Biochemist: The target is a bacterial DUF3224 domain-containing protein, possibly just one domain of it.

Target sequence: MNAKGTFTIEFRPEPPLDQADGITLARMSGDKRFSGPLEAESAVHMLSARASEHDSAAYVAIERVVGTLGGKRGSFVLVHRGVSDRGQLALTVAVVPDSGTGALRGLSGEMAIAIEDGAHHYDFEYSLPS

Starting antibody Fv, with heavy (HC) and light (LC) chains each numbered sequentially: VH: QVQLQESGAELVRPGASVKLSCKASGYSFNTSGFNWVKQRPGQGLEWIGNIGTYSGNTNYNQKFKDKATLTVDKSSNTAYIQLSSPTSEDSAVYYCTRLGMFRYYWGQGTTLTVSA VL: DIQLTQSPALMSASPGEKVTMTCSASSSVKLVYWYQQKPRSSPKPWIYLAYFLDSGVPARFSGSGSGTSYSLTISSMEAEDAATYYCQQNKLGLLTFGGGTKLELK

Predicted starting complex, target first:
């Protein structure tokens, strides 16, 4: 099954946790609103590292998404792993196993993201048990 | 590496059509939008507008809505700005810039000179 | 329509002095960026997301603030820091630049 739509995010950046020798470690949070077949909200919690010499970076994030997916109400957790190798971005966003609740119990899937100014786009490929 | 390569300097006559380009490379994941920024000699930075390569959506600064037309060629990951009826007021450096995941990448700028 | 006002428009500092400049928004913003520009050069990304130093930016720089008030601080002025600094915000895909603060070496 597939769901495509948009999301907005309001980041709440925080001062760096550590900053030395061209390396920055940071924590930030954000509030997300999804629109389309996924109608939901989440709070995202993020840790990042940046190596400034060659513009490489990584982040991990966890977010609990609460709302409806294809008309089914519940919640689930997404885990993010993004790596930028000198600007080449590799990003995975996947449903944490067994994190689905309500009508979303047994949800699995992966989400692709397109980053644009304003609203970002999601392409969520998912499965639900029958 | 992420790179934004802008077209070379342009010298045009008033009223002649002009179209500047910005090619993005070094992205292996979904592309973001392109922003265009104008800077006249000795002046500050002015945002012109942006276009989304995924959506095709545009946003314009109202000051430039009748001056600039933004387009994109998704297959070549290239953004364009077309300036209608150029005048000396359009003589400036034009930058393209693009939001990655957290930060902006900038092109080197294209100098446009509009002369008689 | 969000407006950014930078102050002061012009300032000077001697080597070793602490420098602070401000960027005020007409309404609350979250995504704030700073740029350094020297004469005859393109703007260089300097601070992103209000707090984070971009590539190659010396540790004497920092960013702070929230809501409608953001600041760029240099803990100890160096000659190479003389430049014009611009702030920028992005709210729902609509970008605004401040008018700039020109920092001169005294």
């Amino acid at each position: 099954m597939n769901a495509k739509g948009t999301f907005t995010i309001e980041f709440r950046p925080e001062p760096p946790l550590d900053q030395a020798d061209g390396i920055t470690l940071a924590r930030m949070s954000g509030d997300k609103r999804f629109s389309g077949p996924l109608e939901a909200e989440s709070a995202v919690h993020m840790l990042s590292a940046r190596a400034s010499e060659h513009d490489s970076a990584a982040y991990v994030a966890i977010e609990r998404v609460v709302g409806t997916l294809g008309g089914k109400r519940g919640s689930f957790v997404l885990v993010h792993r993004g790596v930028s190798d000198r600007g080449q971005l590799a990003l995975t966003v996947a449903v944490v196993p067994d994190s689905g609740t309500g009508a979303l119990r047994g949800l699995s899937g992966e989400m692709a993201i397109a980053i644009e100014d304003g609203a970002h786009h999601y392409d969520f490929e998912y499965s639900l048990p029958s | 590496q992420v790179q934004l390569q802008e077209s070379g300097a342009e010298l045009v006559r008033p009223g002649a059509s002009v179209k500047l380009s910005c090619k993005a490379s070094g992205y292996s994941f979904n592309t973001s939008g392109f922003n265009w920024v104008k800077q006249r000699p000795g002046q500050g930075l002015e945002w012109i507008g942006n276009i989304g390569t995924y959506s095709g959506n545009t946003n314009y600064n109202q000051k430039f809505k009748d001056k600039a037309t933004l387009t994109v060629d998704k297959s070549s990951n290239t953004a364009y700005i077309q300036l209608s009826s150029p005048t000396s007021e359009d003589s400036a450096v034009y930058y393209c810039t693009r939001l990655g995941m957290f930060r902006y990448y900038w092109g080197q700028g294209t100098t446009l000179t509009v002369s008689a | 329509d969000i407006q950014l006002t930078q102050s002061p428009a012009l300032m000077s500092a001697s080597p070793g002095e602490k420098v602070t400049m401000t960027c005020s928004a007409s309404s609350s913003v979250k995504l704030v960026y700073w740029y350094q520009q020297k004469p005859r050069s393109s703007p260089k990304p300097w601070i992103y997301l209000a707090y984070f130093l971009d590539s190659g930016v010396p540790a004497r720089f920092s960013g702070s603030g929230s809501g409608t008030s953001y600041s760029l601080t240099i803990s100890s002025m160096e000659a190479e820091d003389a430049a014009t600094y611009y702030c920028q915000q992005n709210k729902l895909g609509l970008l605004t630049f401040g008018g700039g603060t020109k920092l001169e070496l005294k």

Structural biologist: Every structure and binding outcome here is computed rather than measured.

Biochemist: Following HC G52F, how does the binder compare with our reference, the starting design?

Structural biologist: It is predicted to bind worse. The glycine in CDR-H2 only grazes target E116. Phenylalanine rests against target D117, but the binder shifts, losing hydrogen bonds from HC S32, N35 and T53 to target I115, D117 and E116, respectively. New backbone bonds form, but making room for the ring seems to cost more than they return.

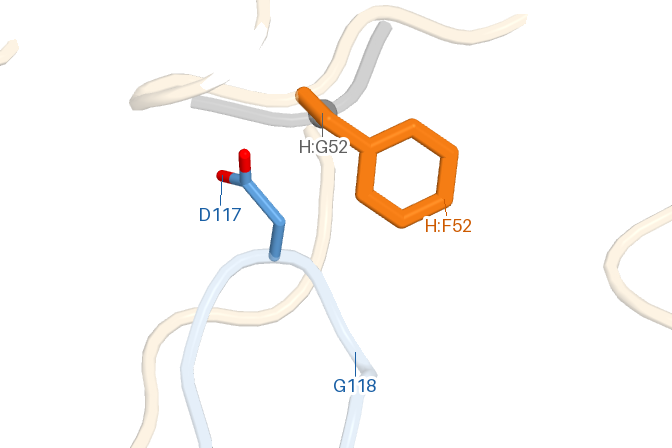
HC G52F near target D117 and G118, with the old binder overlaid on the new pose, the old side chain gray, the new one orange and target residues blue. Each close-up shows one of several predicted models, with close polar atoms joined by dashes; the text goes by what most predictions agree on, which may be fewer bonds.

Biochemist: Would HC N30V be a gain or a loss for binding?

Structural biologist: Neither, by prediction. This CDR-H1 asparagine hydrogen-bonds to the backbone of target I113. Valine instead nestles against target L89, L91 and I115 and makes a backbone bond to the last. It looks like an even trade, and the reference stays.

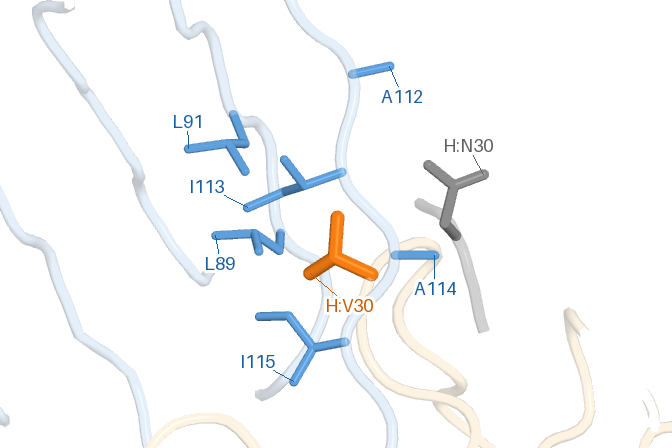
HC N30V with target L89, L91, I113 and I115.

Biochemist: Would the LC Y51I mutant bind better or worse than the reference?

Structural biologist: About the same, in the model. The CDR-L2 tyrosine lies along target P13, E14 and P15, and isoleucine retains the first two contacts. A branched hydrophobic side chain can apparently stand in for the ring, though the replacement isn't kept.

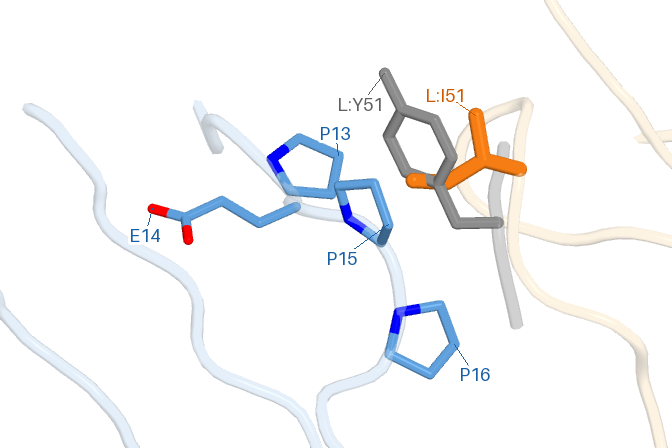
LC Y51I beside target P13 through P16.

Biochemist: How does the binder compare following LC Y48A/L53F?

Structural biologist: Predicted binding is far worse. Framework residue LC Y48 leans on target R50, whereas alanine finds no stable contact. In CDR-L2, LC L53F exchanges packing against target Q19 for a backbone hydrogen bond to target R50, and LC S55 loses its bond to that arginine. Lost packing may be responsible, but I can't separate the two replacements.

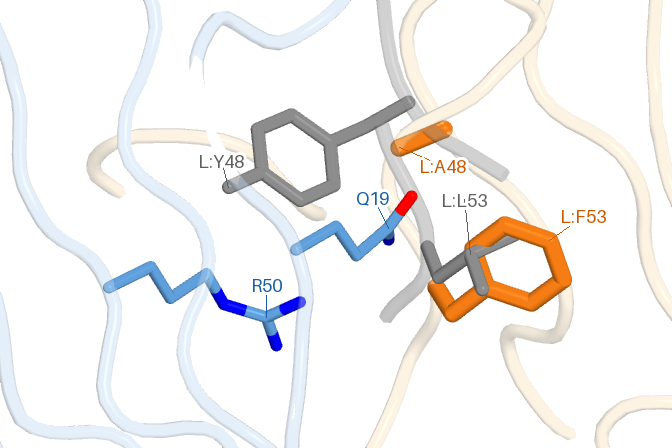
LC Y48A/L53F with target Q19 and R50.

Biochemist: Is HC Y54H a gain or a loss?

Structural biologist: Neither one, as computed. In CDR-H2, histidine gives up the tyrosine's packing against target A114 and H121 but preserves the backbone hydrogen bond to target E116. The main chain may matter more here than the ring. The reference keeps tyrosine.

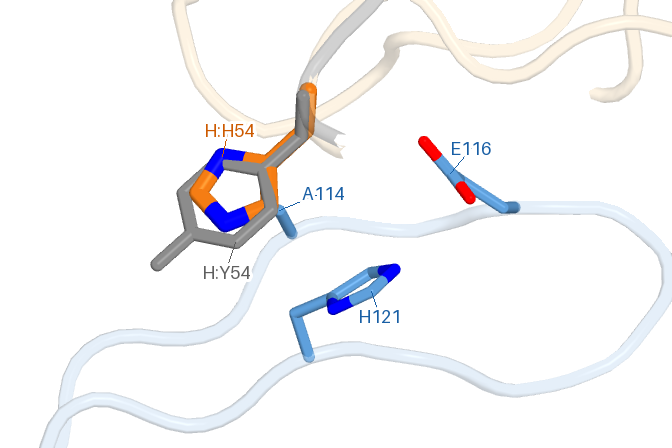
HC Y54H with target A114, E116 and H121.

Biochemist: Would HC S32D/LC L31Y bind better or worse?

Structural biologist: Worse than the reference, the prediction says. In CDR-H1, aspartate loses the serine's backbone bond to target I115 and sits loosely by target D117 and G118 as the binder moves. In CDR-L1, tyrosine keeps the leucine's contact with target F11 and adds target P13. Repulsion between the aspartates is plausible, although neither replacement appears alone.

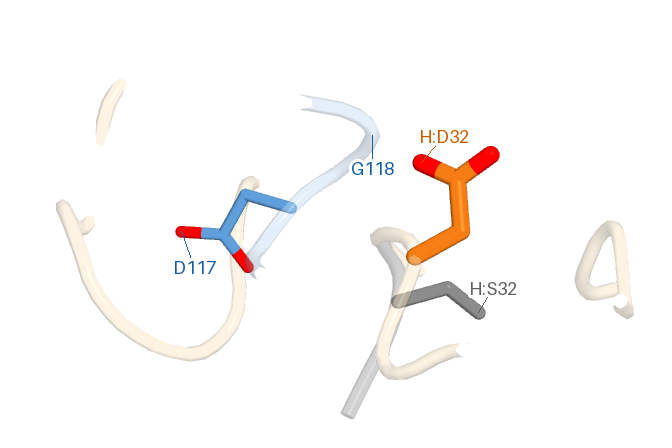
HC S32D near target D117 and G118, with the old binder overlaid on the new pose.

Biochemist: Following LC G93N, how does binding compare?

Structural biologist: It is expected to be comparable, so the reference stands. The CDR-L3 glycine skims target D117 and G118, while asparagine has no lasting partner. The binder repositions, and new backbone bonds from HC T31 to those two target residues may offset the hydrogen bonds lost along that loop.

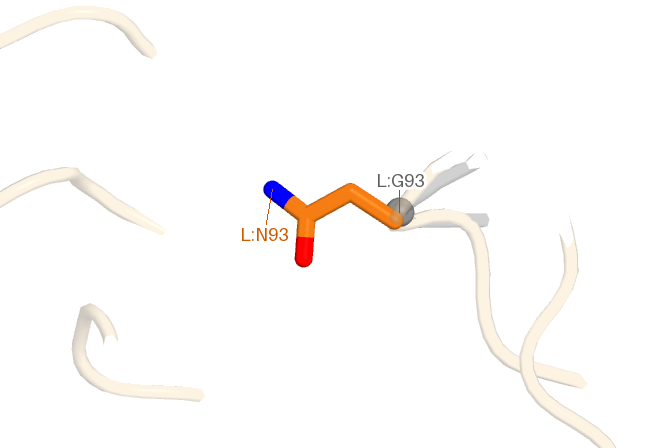
LC G93N, with the old binder overlaid on the new pose and no target residue near enough to draw.

Biochemist: Would HC T31N/LC K30I be a gain or a loss?

Structural biologist: A predicted loss. In CDR-H1, threonine and asparagine both make only glancing contact around target I115. In CDR-L1, lysine brushes target F11, R12 and P13, while isoleucine settles against the proline. These contacts don't explain the loss or show which replacement causes it.

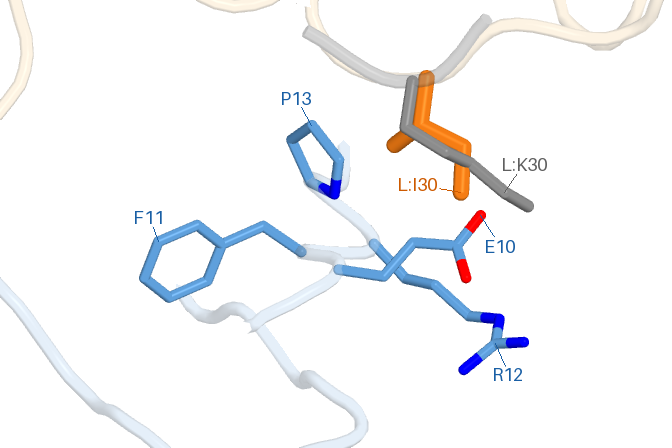
LC K30I beside target E10 through P13.

Biochemist: Does the HC R103L mutant bind better or worse?

Structural biologist: Better, by prediction, and it becomes the reference. The CDR-H3 arginine forms a salt bridge with target D55 but also presses against the positively charged target R50. Leucine touches both only lightly. I infer that relieving the repulsion outweighs losing the bridge. Elsewhere, LC K30 gains contact with target R12, and LC L31 trades target F11 for P13.

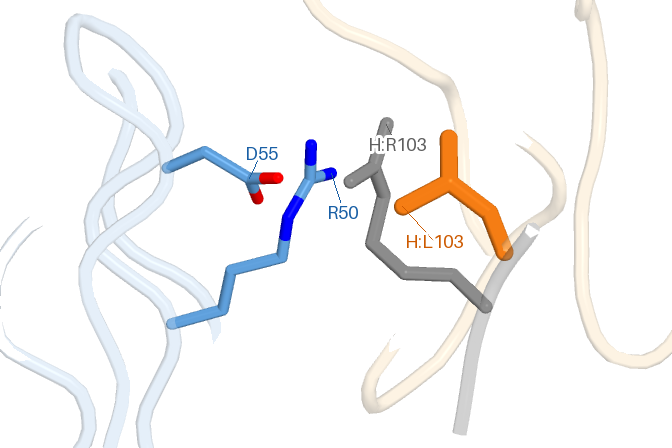
HC R103L with target R50 and D55.

Biochemist: With LC K30Y added, how does the binder compare with that reference?

Structural biologist: It is modelled to bind better, so this replacement is carried forward too. Lysine lies against target R12, another pairing of positive charges. Tyrosine spans target E10 and R12, and LC K91 gains a salt bridge to target E10. A broad, neutral ring probably suits this mixed-charge strand.

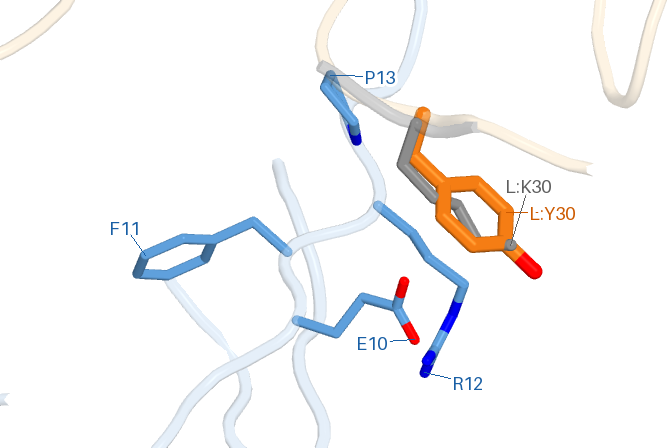
LC K30Y beside target E10 through P13.

Biochemist: Would HC M101F be a gain or a loss?

Structural biologist: Neither, according to the prediction. The CDR-H3 methionine now sits loosely among target A57, Y59, S84 and L89. Phenylalanine fits more closely against the first two without evident benefit, so methionine stays.

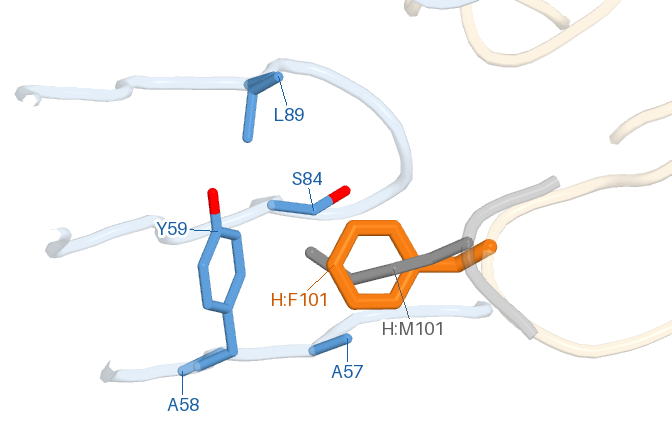
HC M101F with target A57, Y59, S84 and L89.

Biochemist: Would LC G93K bind better or worse than the reference?

Structural biologist: Worse, as modelled. Where glycine merely skims the loop, lysine hydrogen-bonds to the backbone of target D117. But the binder shifts: HC N50 loses its packing against target D117, and HC Y54 loses both its contact with target A114 and its backbone bond to target E116. Asparagine here also moves the binder, without penalty, so the cost may lie in this particular rearrangement.

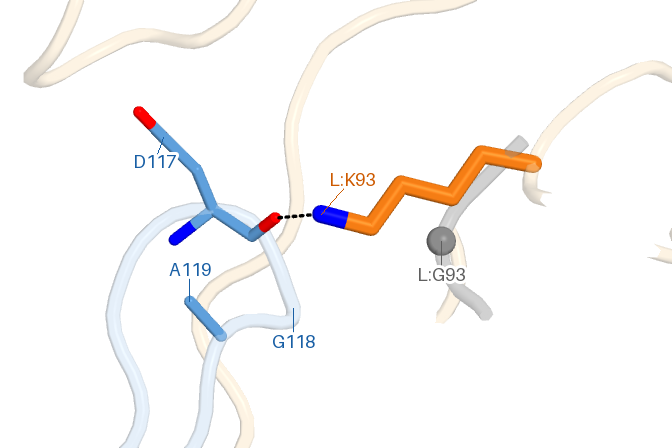
LC G93K with target D117, G118 and A119.

Biochemist: How does binding compare following HC T53R?

Structural biologist: It is computed to be worse. In the current reference, this CDR-H2 threonine just reaches target E116. With arginine, the binder resettles so that the backbones of HC R53, Y54 and S55 bond to target D117. HC N50 and Y54 suffer the same losses as in the previous mutant, suggesting that the long side chain forces a less favorable alignment of the loops.

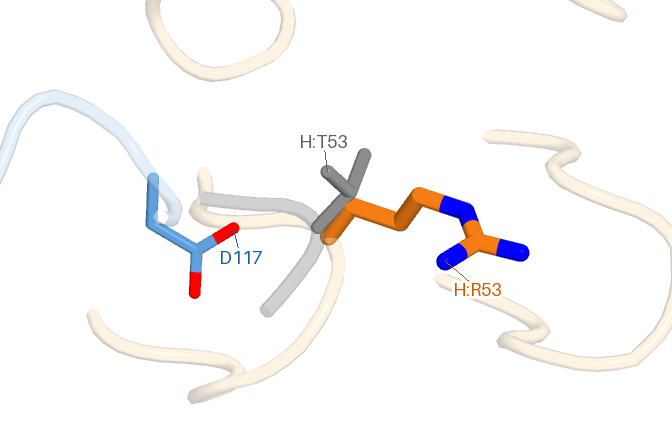
HC T53R near target D117, with the old binder overlaid on the new pose.

Biochemist: Is LC Y51K a gain or a loss?

Structural biologist: A large predicted loss. Tyrosine covers target P13, E14 and P15, whereas lysine hardly reaches the last of them, and LC L49 also loses target P13. Since isoleucine is tolerated here in the starting design, this proline-rich stretch probably needs a hydrophobic surface that a flexible, charged side chain supplies poorly.

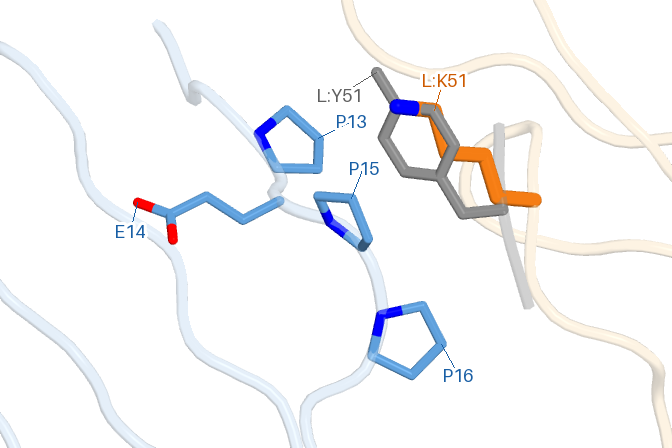
LC Y51K beside target P13 through P16.

Biochemist: Would the HC Y27L mutant bind better or worse?

Structural biologist: About the same, by prediction. The CDR-H1 tyrosine rests on target G87, while leucine makes only faint contacts there. New hydrogen bonds, including HC G26 to target Q88 and HC S28 to target L89, may compensate. The reference is unchanged.

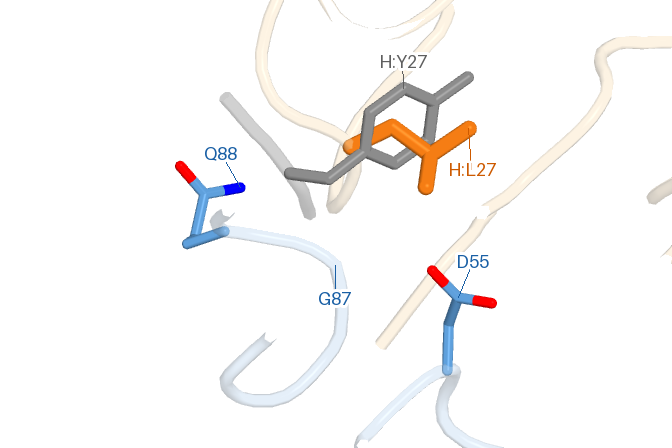
HC Y27L with target D55, G87 and Q88.

Biochemist: Following HC S32G/LC F52L, how does the binder compare?

Structural biologist: It is predicted to bind better, and both replacements are kept. In this reference, the CDR-H1 serine only brushes target I115 through D117. Glycine restores the backbone bond to target I115, perhaps through its greater flexibility. In CDR-L2, leucine covers target P16, T24 and A26, just as phenylalanine does. LC L53 gains packing against target Q19, while HC F102 and LC Y48 lose contacts with target R50. Neither replacement can take the credit alone.

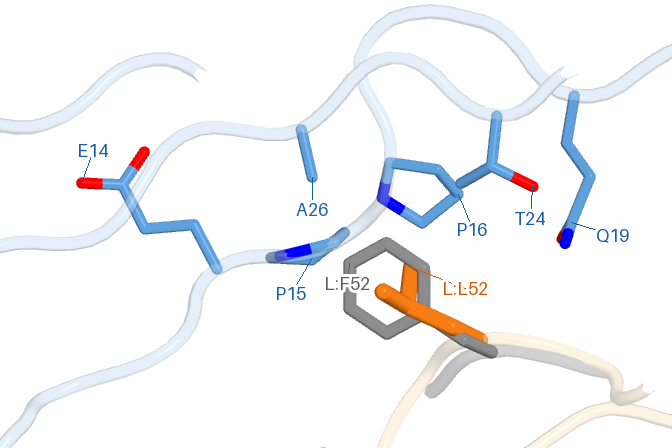
LC F52L with target P16, Q19, T24 and A26.

Biochemist: Which design is best overall?

Structural biologist: The one combining HC S32G/R103L with LC K30Y/F52L. It is predicted to bind far better than the start, with a confidently modelled interface.

Its sequence: VH: QVQLQESGAELVRPGASVKLSCKASGYSFNTGGFNWVKQRPGQGLEWIGNIGTYSGNTNYNQKFKDKATLTVDKSSNTAYIQLSSPTSEDSAVYYCTRLGMFLYYWGQGTTLTVSA VL: DIQLTQSPALMSASPGEKVTMTCSASSSVYLVYWYQQKPRSSPKPWIYLAYLLDSGVPARFSGSGSGTSYSLTISSMEAEDAATYYCQQNKLGLLTFGGGTKLELK

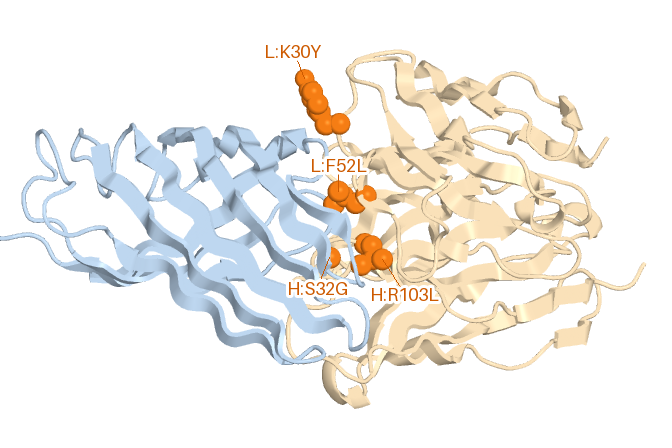
The whole final complex, with the target pale blue, the binder pale orange and side chains that differ from the start as orange spheres.

Biochemist: So what does this target want from a binder?

Structural biologist: The predictions favor keeping positive charge away from its arginines. That means leucine at HC 103 beside target R50, which pairs with LC D54, and tyrosine at LC 30 across target E10 and R12. Along target P13 through P16, they favor hydrophobic cover from LC L31, L49 and L52, with tyrosine or isoleucine at LC 51.

The modelled hold on target I115 and E116 comes largely from backbone hydrogen bonds, made by HC G32 and HC T53 through S55. Small residues seem to suit the approach to that loop: glycine at HC 32 and 52, threonine at HC 53, and glycine or asparagine at LC 93.

The predictions argue against bulk at HC 52 or 53, lysine at LC 51 or 93, and the pairs HC S32D/LC L31Y, HC T31N/LC K30I and especially LC Y48A/L53F. Overall, they favor compatible charges and a close backbone fit over simply adding contacts.